Biochemist: The site on our target, an Hpt domain protein from Marinomonas, poses a mixed problem. Greasy side chains sit among acidic ones, with a tryptophan and an arginine close by, so a binder has to bury oil and answer charge on the same small surface. Structures and binding effects alike are computed here; nothing has been measured at the bench.
The target sequence: MTSTAKQFDYHDFKWRLGENTELMKVVVSEFLNEAYSFLEAIEDEVTAKNWNQVAPLAHKVKGASSEVSSLYLPSLAKKLELAARDELVDEVLLYKADLKKHFDALAEEMRVEFDL
The starting binder, a 94-residue minibinder: DDEYDTLVEILQALYYFLYYNEEEEPAEFIAEVDALLAEAKQLLDEVDFQINAHFFNSTTSSIISSIWQLLMRIIRLILRRRRRIRRRRRRRRQ

The two are predicted to dock like this:
Amino acid sequence: MTSTAKQFDYHDFKWRLGENTELMKVVVSEFLNEAYSFLEAIEDEVTAKNWNQVAPLAHKVKGASSEVSSLYLPSLAKKLELAARDELVDEVLLYKADLKKHFDALAEEMRVEFDL
Amino acid sequence: DDEYDTLVEILQALYYFLYYNEEEEPAEFIAEVDALLAEAKQLLDEVDFQINAHFFNSTTSSIISSIWQLLMRIIRLILRRRRRIRRRRRRRRQ
């Protein structure tokens, strides 16, 4: 990826793990599995209109994506968390869609970068 | 089996990170991570013993899961430490 629209700060992530790309790959692999699971659960809870169950899941996405230096997911997940707590349905739907879109892009970048 | 080898490689990488990287870490952080690494090593040795004794069962799988959780905890401590310290370390290097 050569665009300024990258989905995560590769160099920050690499520096934080002591320049060890094998550790980066381990963390990314765990992150992709965890975040995908949380996003599927969010989709289920939104479909069931369980807004107060969306917030803790969004909080987990925020934490997990921050660990991998995601540029967009932490703030989108925070917005989703807050919208869900306030039961602002239109905002929940908006931020859920944006979160999924950016997760898919991030996951693709990470699979290419780490040969996953 | 392949999972055991993967856990060994991760443990080795974390020891290398702790003791052979260029960044000076506080003695307290080194001691905390080293204690967790020692715990992970002990559990990995137990798995190795069970494999060699042909006792691979649900208990072995539970220990393996605990090792993964422990290694990920160590990695997350490193990530959290480095996020906050990065800005101060740049100042020290200059």
How does that binder meet the site?

Structural biologist: With two helices. On helix 1, Ile10, Ala13, Leu14 and Phe17 lie against the target's Val26, Leu23, Leu17 and Gly18. On helix 3, Leu79 covers the target's Phe13, Arg16 and Leu17, while Arg76 forms salt bridges with Glu34 and Glu67, and Arg86 forms one with Asp12. This design is our first baseline.

Biochemist: The first round is p.Arg82Leu, on helix 3. What does the arginine do there?

Structural biologist: Its side chain hydrogen-bonds to the backbone of the target's Trp15 and lies against Trp15 and Arg16. The leucine variant is a poorer predicted binder, so the baseline keeps Arg82. The model finds no reliable placement for Leu82. A likely reason is that leucine is shorter and its side chain cannot hydrogen-bond.

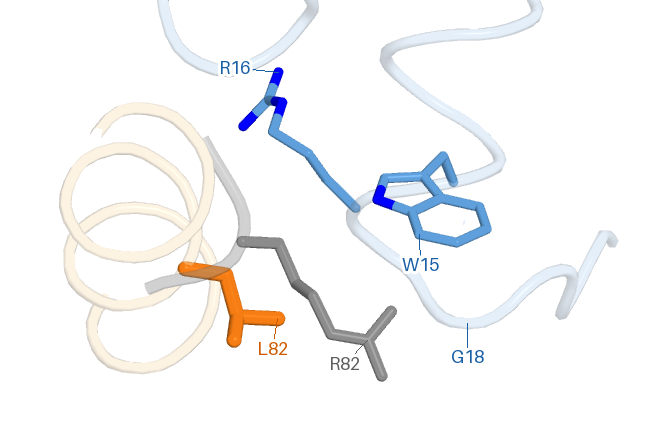
Close-up of p.Arg82Leu, with the old side chain in gray, the new one in orange, and the target's Trp15, Arg16 and Gly18 in blue. Here and below, any dashes link polar atoms that lie close in one sampled model; the text goes by what most predictions agree on, which may be fewer bonds.

Biochemist: Next door on helix 3, p.Arg81Glu reverses a charge. Does Arg81 touch the target?

Structural biologist: Not steadily. Predicted binding is stronger with the glutamate, and p.Arg81Glu enters the baseline. Glu81 has no steady contact either, so the contacts don't explain the gain. One possibility is that a negative charge eases the crowding of positive charge along this arginine-rich helix.

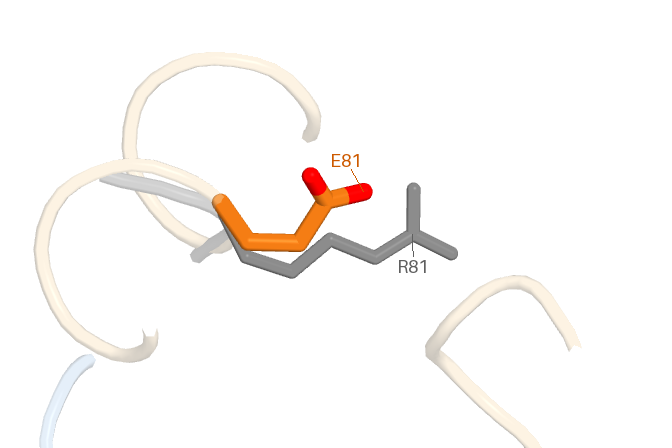
Close-up of p.Arg81Glu, where no target residue is close enough to be drawn.

Biochemist: With Glu81 in place, p.Arg82Leu is tried again. What is at stake?

Structural biologist: The same contacts: the hydrogen bond to the backbone of Trp15, and the packing against Trp15 and Arg16. The mutation is predicted to be strongly deleterious, a larger loss than before, and the baseline stands. Leu82 again has no dependable position. Losing a long, polar side chain fits the direction of the result, but the contacts don't show why the penalty grows.

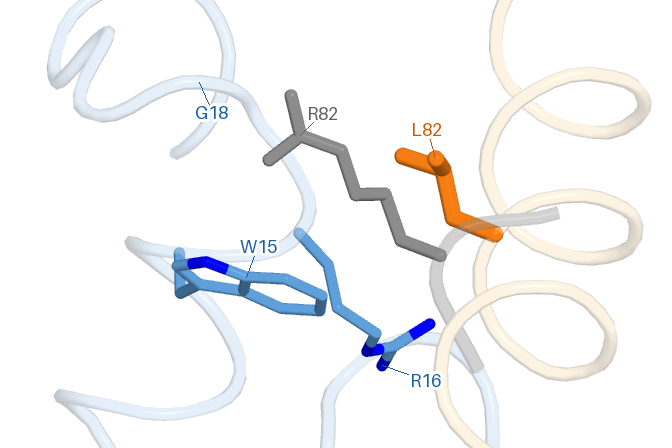
Close-up of p.Arg82Leu in the Glu81 background, with the target's Trp15, Arg16 and Gly18.

Biochemist: Now a pair, p.Phe17Val + p.Trp68Leu, one change on each of the two helices.

Structural biologist: The binder's Phe17 rests on the target's Leu17 and Gly18, while Trp68 only grazes Val26. Together the mutations make a better predicted binder, and both are carried forward. Val17 keeps the contacts with Leu17 and Gly18, and Leu68 lightly meets Glu30 instead. Elsewhere, the hydrogen bond from Arg82 shifts from the backbone of Trp15 to that of Arg16, and Ile85 loses its contact with Trp15. Perhaps smaller greasy side chains are simply enough here, but the pair was not split, so neither change can take the credit.

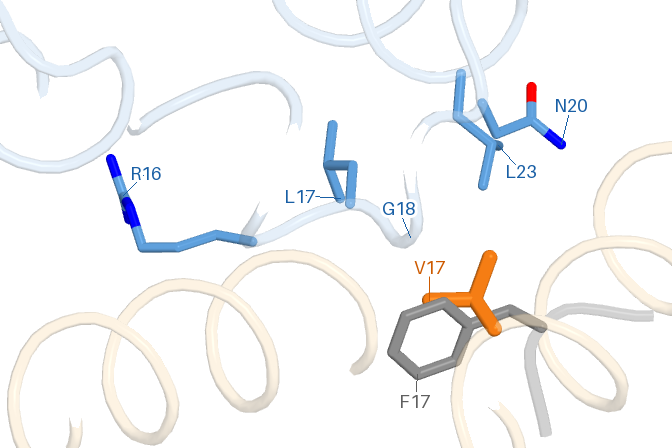
Close-up of p.Phe17Val, with the target's Arg16, Leu17, Gly18, Asn20 and Leu23.

Biochemist: Arg82 now bonds to a different backbone position. How does p.Arg82Leu fare on this baseline?

Structural biologist: The arginine still lies against Trp15 and Arg16 as well. The leucine variant is a far poorer predicted binder, and the baseline is unchanged. Leu82 cannot be placed with confidence, and the same inference holds: leucine replaces neither the reach nor the polarity of arginine.

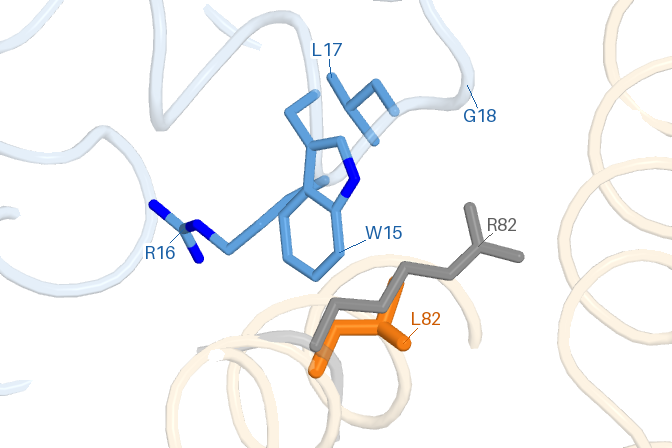
Close-up of p.Arg82Leu in the Val17 and Leu68 background, with the target's Trp15, Arg16, Leu17 and Gly18.

Biochemist: And p.Arg82Leu + p.Arg86Lys? The second change at least keeps a positive charge.

Structural biologist: Arg86 forms a salt bridge with the target's Asp12 and packs against Trp15; Arg82 has the contacts just described. Predicted binding is far weaker for the pair, so neither change is kept. Neither new side chain has a trustworthy position. Because p.Arg82Leu alone already costs this much on the same baseline, the round says little about lysine at 86.

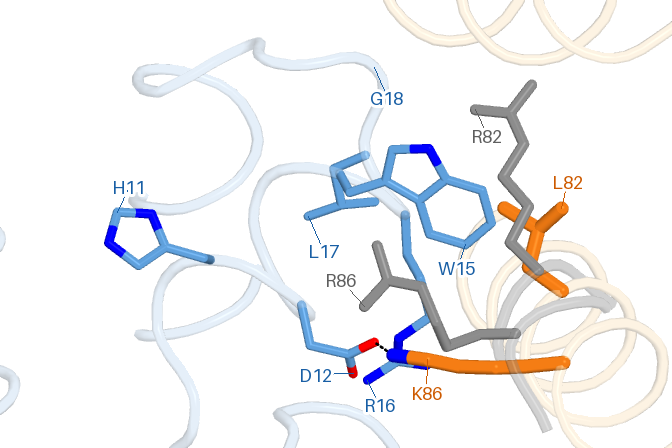
Close-up of p.Arg82Leu + p.Arg86Lys, with the target's His11, Asp12, Trp15, Arg16, Leu17 and Gly18.

Biochemist: What about p.Ser65Arg, near the start of helix 3?

Structural biologist: Ser65 has no steady contact with the target. The mutation is predicted to be neutral, and the baseline keeps serine. Arg65 makes no steady contact either, which fits the lack of effect.

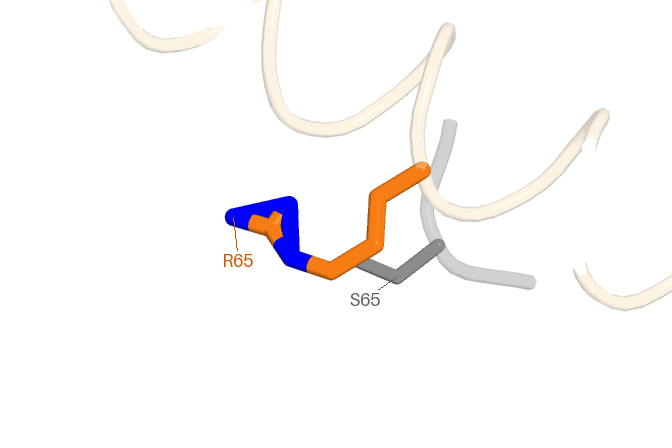
Close-up of p.Ser65Arg, where no target residue is close enough to be drawn.

Biochemist: Next is p.Ile75Leu + p.Arg76Asp: a subtle change of shape beside a reversal of charge.

Structural biologist: Ile75 sits against the target's Val27, and Arg76 bridges to Glu34 and Glu67. The double mutant is a far poorer predicted binder and is dropped. Neither new residue is placed reliably. An aspartate facing two glutamates should repel them, which probably contributes, though the pair doesn't isolate it from the change at 75.

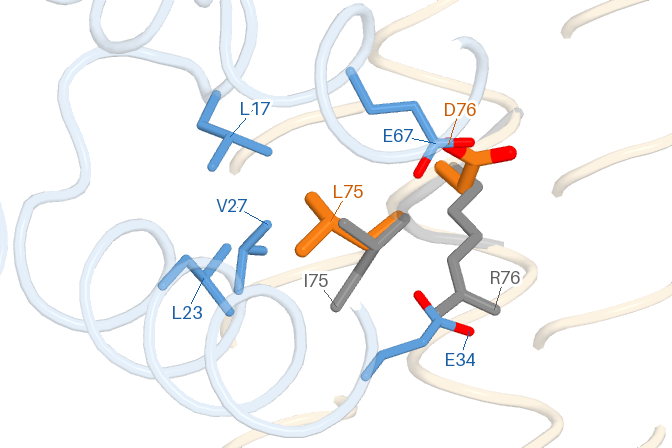
Close-up of p.Ile75Leu + p.Arg76Asp, laid onto the earlier design's pose, with the target's Leu17, Leu23, Val27, Glu34 and Glu67.

Biochemist: Position 82 once more, this time p.Arg82Tyr. Tyrosine is larger than leucine and has a hydroxyl.

Structural biologist: It would have to replace the arginine's packing on Trp15 and Arg16 and its hydrogen bond to the backbone of Arg16. The change is predicted to be highly deleterious, so Arg82 stays. Tyr82 has no confident placement. It seems that an aromatic ring with one hydroxyl doesn't stand in for a long, flexible, charged side chain.

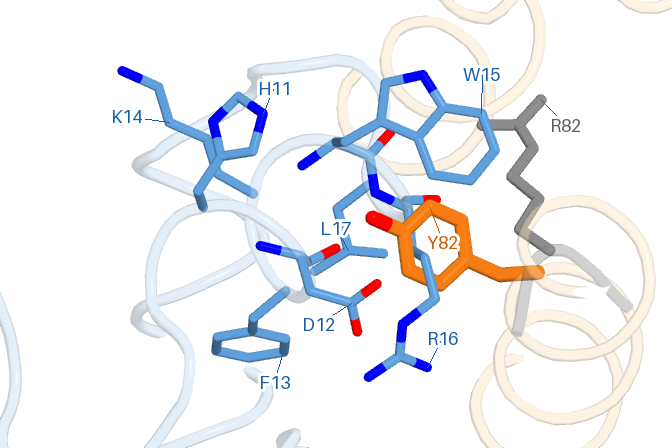
Close-up of p.Arg82Tyr, laid onto the earlier design's pose, with the target's His11, Asp12, Phe13, Lys14, Trp15, Arg16 and Leu17.

Biochemist: One residue along, p.Arg83Lys keeps the charge. What does Arg83 meet?

Structural biologist: The target's Arg16, a residue of like charge. Lysine makes no real difference to predicted binding, and the baseline keeps Arg83. Lys83 also lies against Arg16, positive charge near positive charge, so the swap probably changes little that matters.

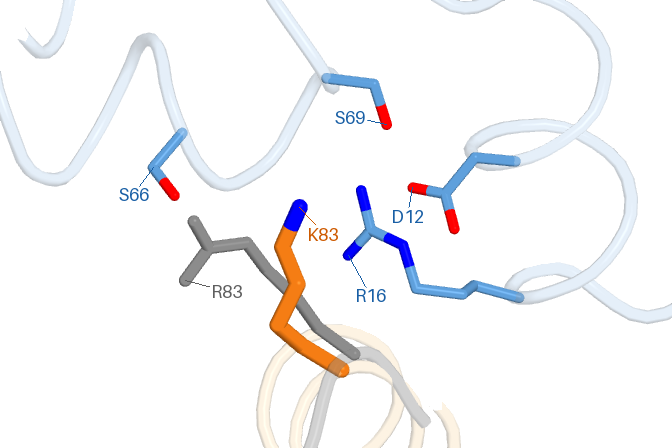
Close-up of p.Arg83Lys, with the target's Asp12, Arg16, Ser66 and Ser69.

Biochemist: Then p.Leu14Ile + p.Leu79Asp, one change on each helix.

Structural biologist: Leu14 makes light contact with the target's Leu23. Leu79 covers Phe13, Arg16 and Leu17, and its backbone hydrogen-bonds to Arg16. The pair is predicted to bind far more weakly, and the baseline holds. Neither replacement settles into a reliable position. A charged aspartate is a poor match for the greasy surface of Phe13 and Leu17, a likely cause, though p.Leu14Ile was not tested apart from it.

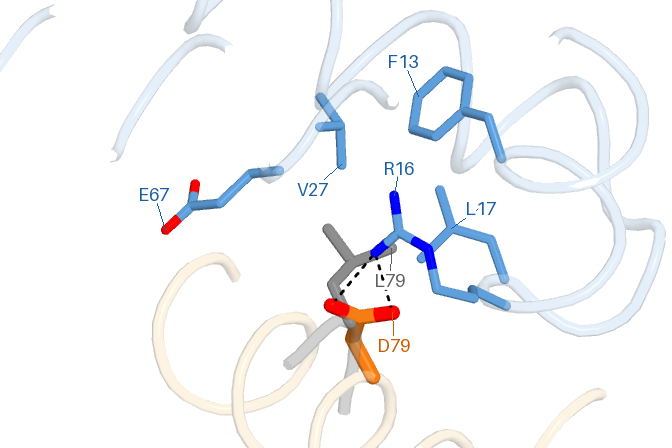
Close-up of p.Leu79Asp, with the target's Phe13, Arg16, Leu17, Val27 and Glu67.

Biochemist: And p.Arg76Tyr + p.Leu79Gln, which puts uncharged polar groups at both places?

Structural biologist: Arg76 supplies the salt bridges to Glu34 and Glu67, and Leu79 the greasy cover just described. This pair too is a far poorer predicted binder, and neither change is adopted. Both new side chains lack a dependable placement. Tyrosine cannot supply arginine's charge, and glutamine is more polar than leucine; either could be to blame.

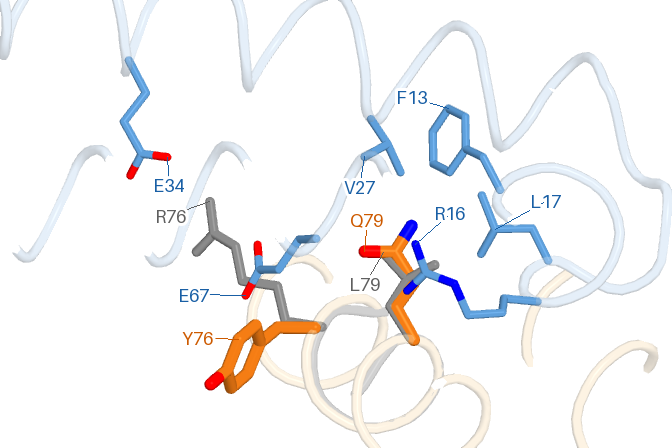
Close-up of p.Arg76Tyr + p.Leu79Gln, laid onto the earlier design's pose, with the target's Phe13, Arg16, Leu17, Val27, Glu34 and Glu67.

Biochemist: Consider p.Ala13Ser + p.Arg89Ala, a small polar gain on helix 1 and a trimmed arginine on helix 3.

Structural biologist: Ala13 lightly touches the target's Asn20, and Arg89 brushes Trp15. Together the changes leave predicted binding about the same, so the baseline keeps Ala13 and Arg89. Ser13 has the same light contact, and Ala89 has no steady one. The contacts at stake were slight, which fits the result.

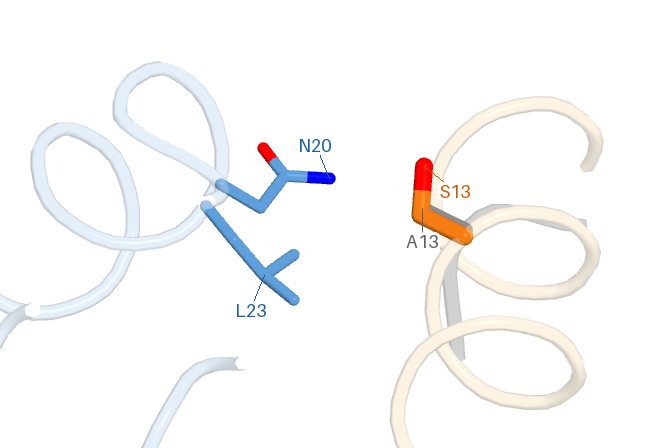
Close-up of p.Ala13Ser, with the target's Asn20 and Leu23.

Biochemist: Now p.Arg76Pro, on its own.

Structural biologist: This tests the residue that bridges to Glu34 and Glu67. Predicted binding is much weaker, and Arg76 remains. Pro76 still touches Glu67, but both salt bridges are gone. The lost positive charge is a likely reason, although proline also tends to disrupt helices, so charge may not be the whole story.

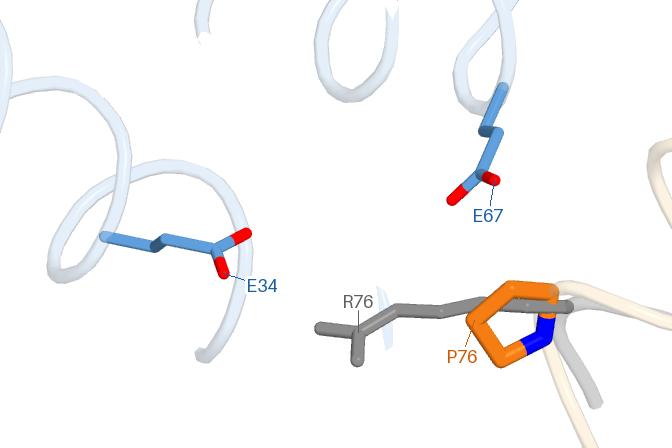
Close-up of p.Arg76Pro, with the target's Glu34 and Glu67.

Biochemist: Back on helix 1, p.Ala13Asn offers a larger polar side chain than serine.

Structural biologist: Ala13 has only its light touch on Asn20. The asparagine variant is a better predicted binder, and p.Ala13Asn joins the baseline. Asn13 packs against both Asn20 and Leu23, and Leu79 gains contact with Val27. The longer side chain probably helps by covering more of the target.

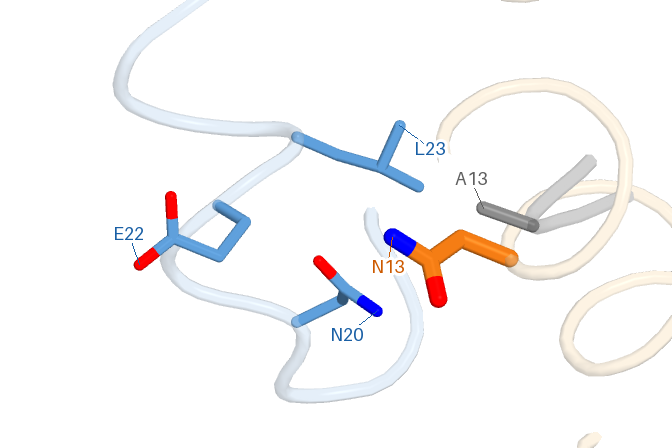
Close-up of p.Ala13Asn, with the target's Asn20, Glu22 and Leu23.

Biochemist: What of p.Leu77Ile on helix 3, a swap between two greasy residues of equal size?

Structural biologist: Leu77 has no steady contact with the target. Even so, the mutation is predicted to be deleterious, and the baseline keeps leucine. Ile77 touches nothing steadily either, but Leu79 loses its contact with Val27. That may be part of the cost; the contacts offer no fuller explanation.

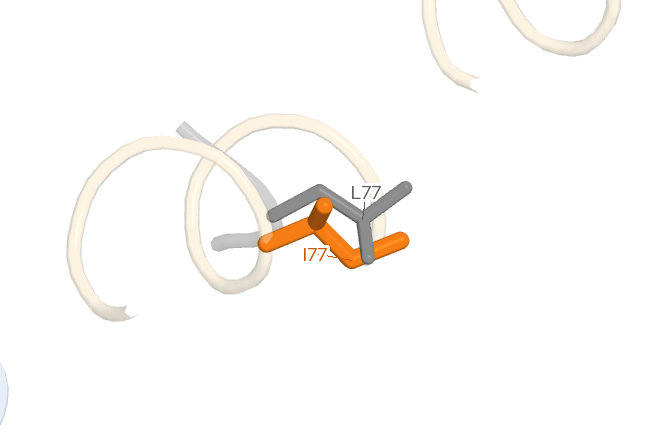
Close-up of p.Leu77Ile, where no target residue is close enough to be drawn.

Biochemist: And p.Thr59Glu + p.Arg82Leu, both on helix 3?

Structural biologist: Thr59 has no steady contact, while Arg82 packs against Trp15 and Arg16, with no hydrogen bond seen in this baseline. The pair is a far poorer predicted binder, and neither change is kept. Neither new side chain is placed with confidence. Since p.Arg82Leu also loses alone on earlier baselines, it is the likelier culprit, and the effect of p.Thr59Glu stays unknown.

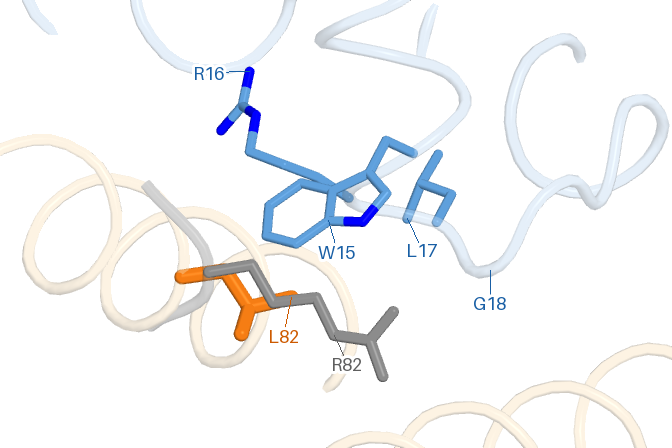
Close-up of p.Arg82Leu from the p.Thr59Glu + p.Arg82Leu round, with the target's Trp15, Arg16, Leu17 and Gly18.

Biochemist: Which design does that leave as the overall best?

Structural biologist: The one carrying p.Ala13Asn, p.Phe17Val, p.Trp68Leu and p.Arg81Glu, a far better predicted binder than the start.
The final sequence: DDEYDTLVEILQNLYYVLYYNEEEEPAEFIAEVDALLAEAKQLLDEVDFQINAHFFNSTTSSIISSILQLLMRIIRLILRERRRIRRRRRRRRQ

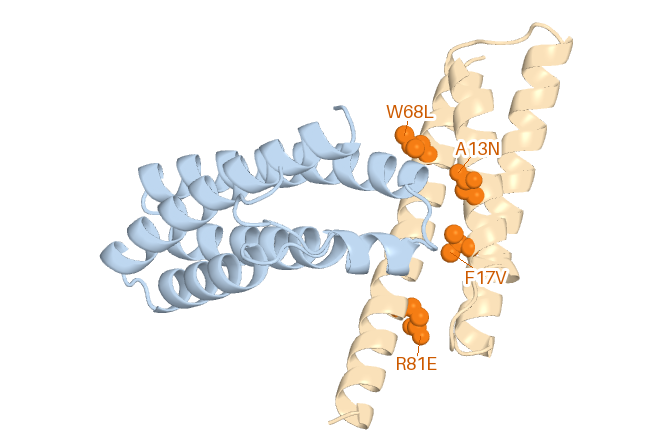
The whole final complex, with the target in pale blue, the binder in pale orange, and the side chains that differ from the start as orange spheres.

Biochemist: So what does this target want from a binder?

Structural biologist: The predictions favor a greasy strip flanked by well-placed positive charge. Leu79 lies at the center, over the target's Phe13, Leu17 and Val27; both rounds that made it polar lose heavily, though each carried a second change. Ile10, Leu14 and Ile75 extend the strip across Val26, Leu23 and Val27, and a modest valine is enough at 17.

Biochemist: And the charged positions?

Structural biologist: Position 76 favors arginine, facing Glu34 and Glu67: aspartate, tyrosine and proline all go with large losses, and only proline was tested alone. Position 82 also favors arginine, against Trp15 and Arg16. Leucine loses every time and tyrosine loses too, even though the arginine's hydrogen bond comes and goes between baselines. Arg86 pairs with Asp12, but lysine there has had no clean test. At 83, lysine serves as well as arginine.

Biochemist: What about the edges, and what should a designer avoid?

Structural biologist: At 13, asparagine is favored for its reach to Asn20 and Leu23, while serine, tested alongside another change, brings no gain. Avoid acidic residues opposite Glu34 and Glu67, polar ones over the greasy center, and shorter or aromatic stand-ins for Arg82. Don't ignore residues that never touch the target, either: p.Arg81Glu helps and p.Leu77Ile hurts in the predictions, and the contacts explain neither fully.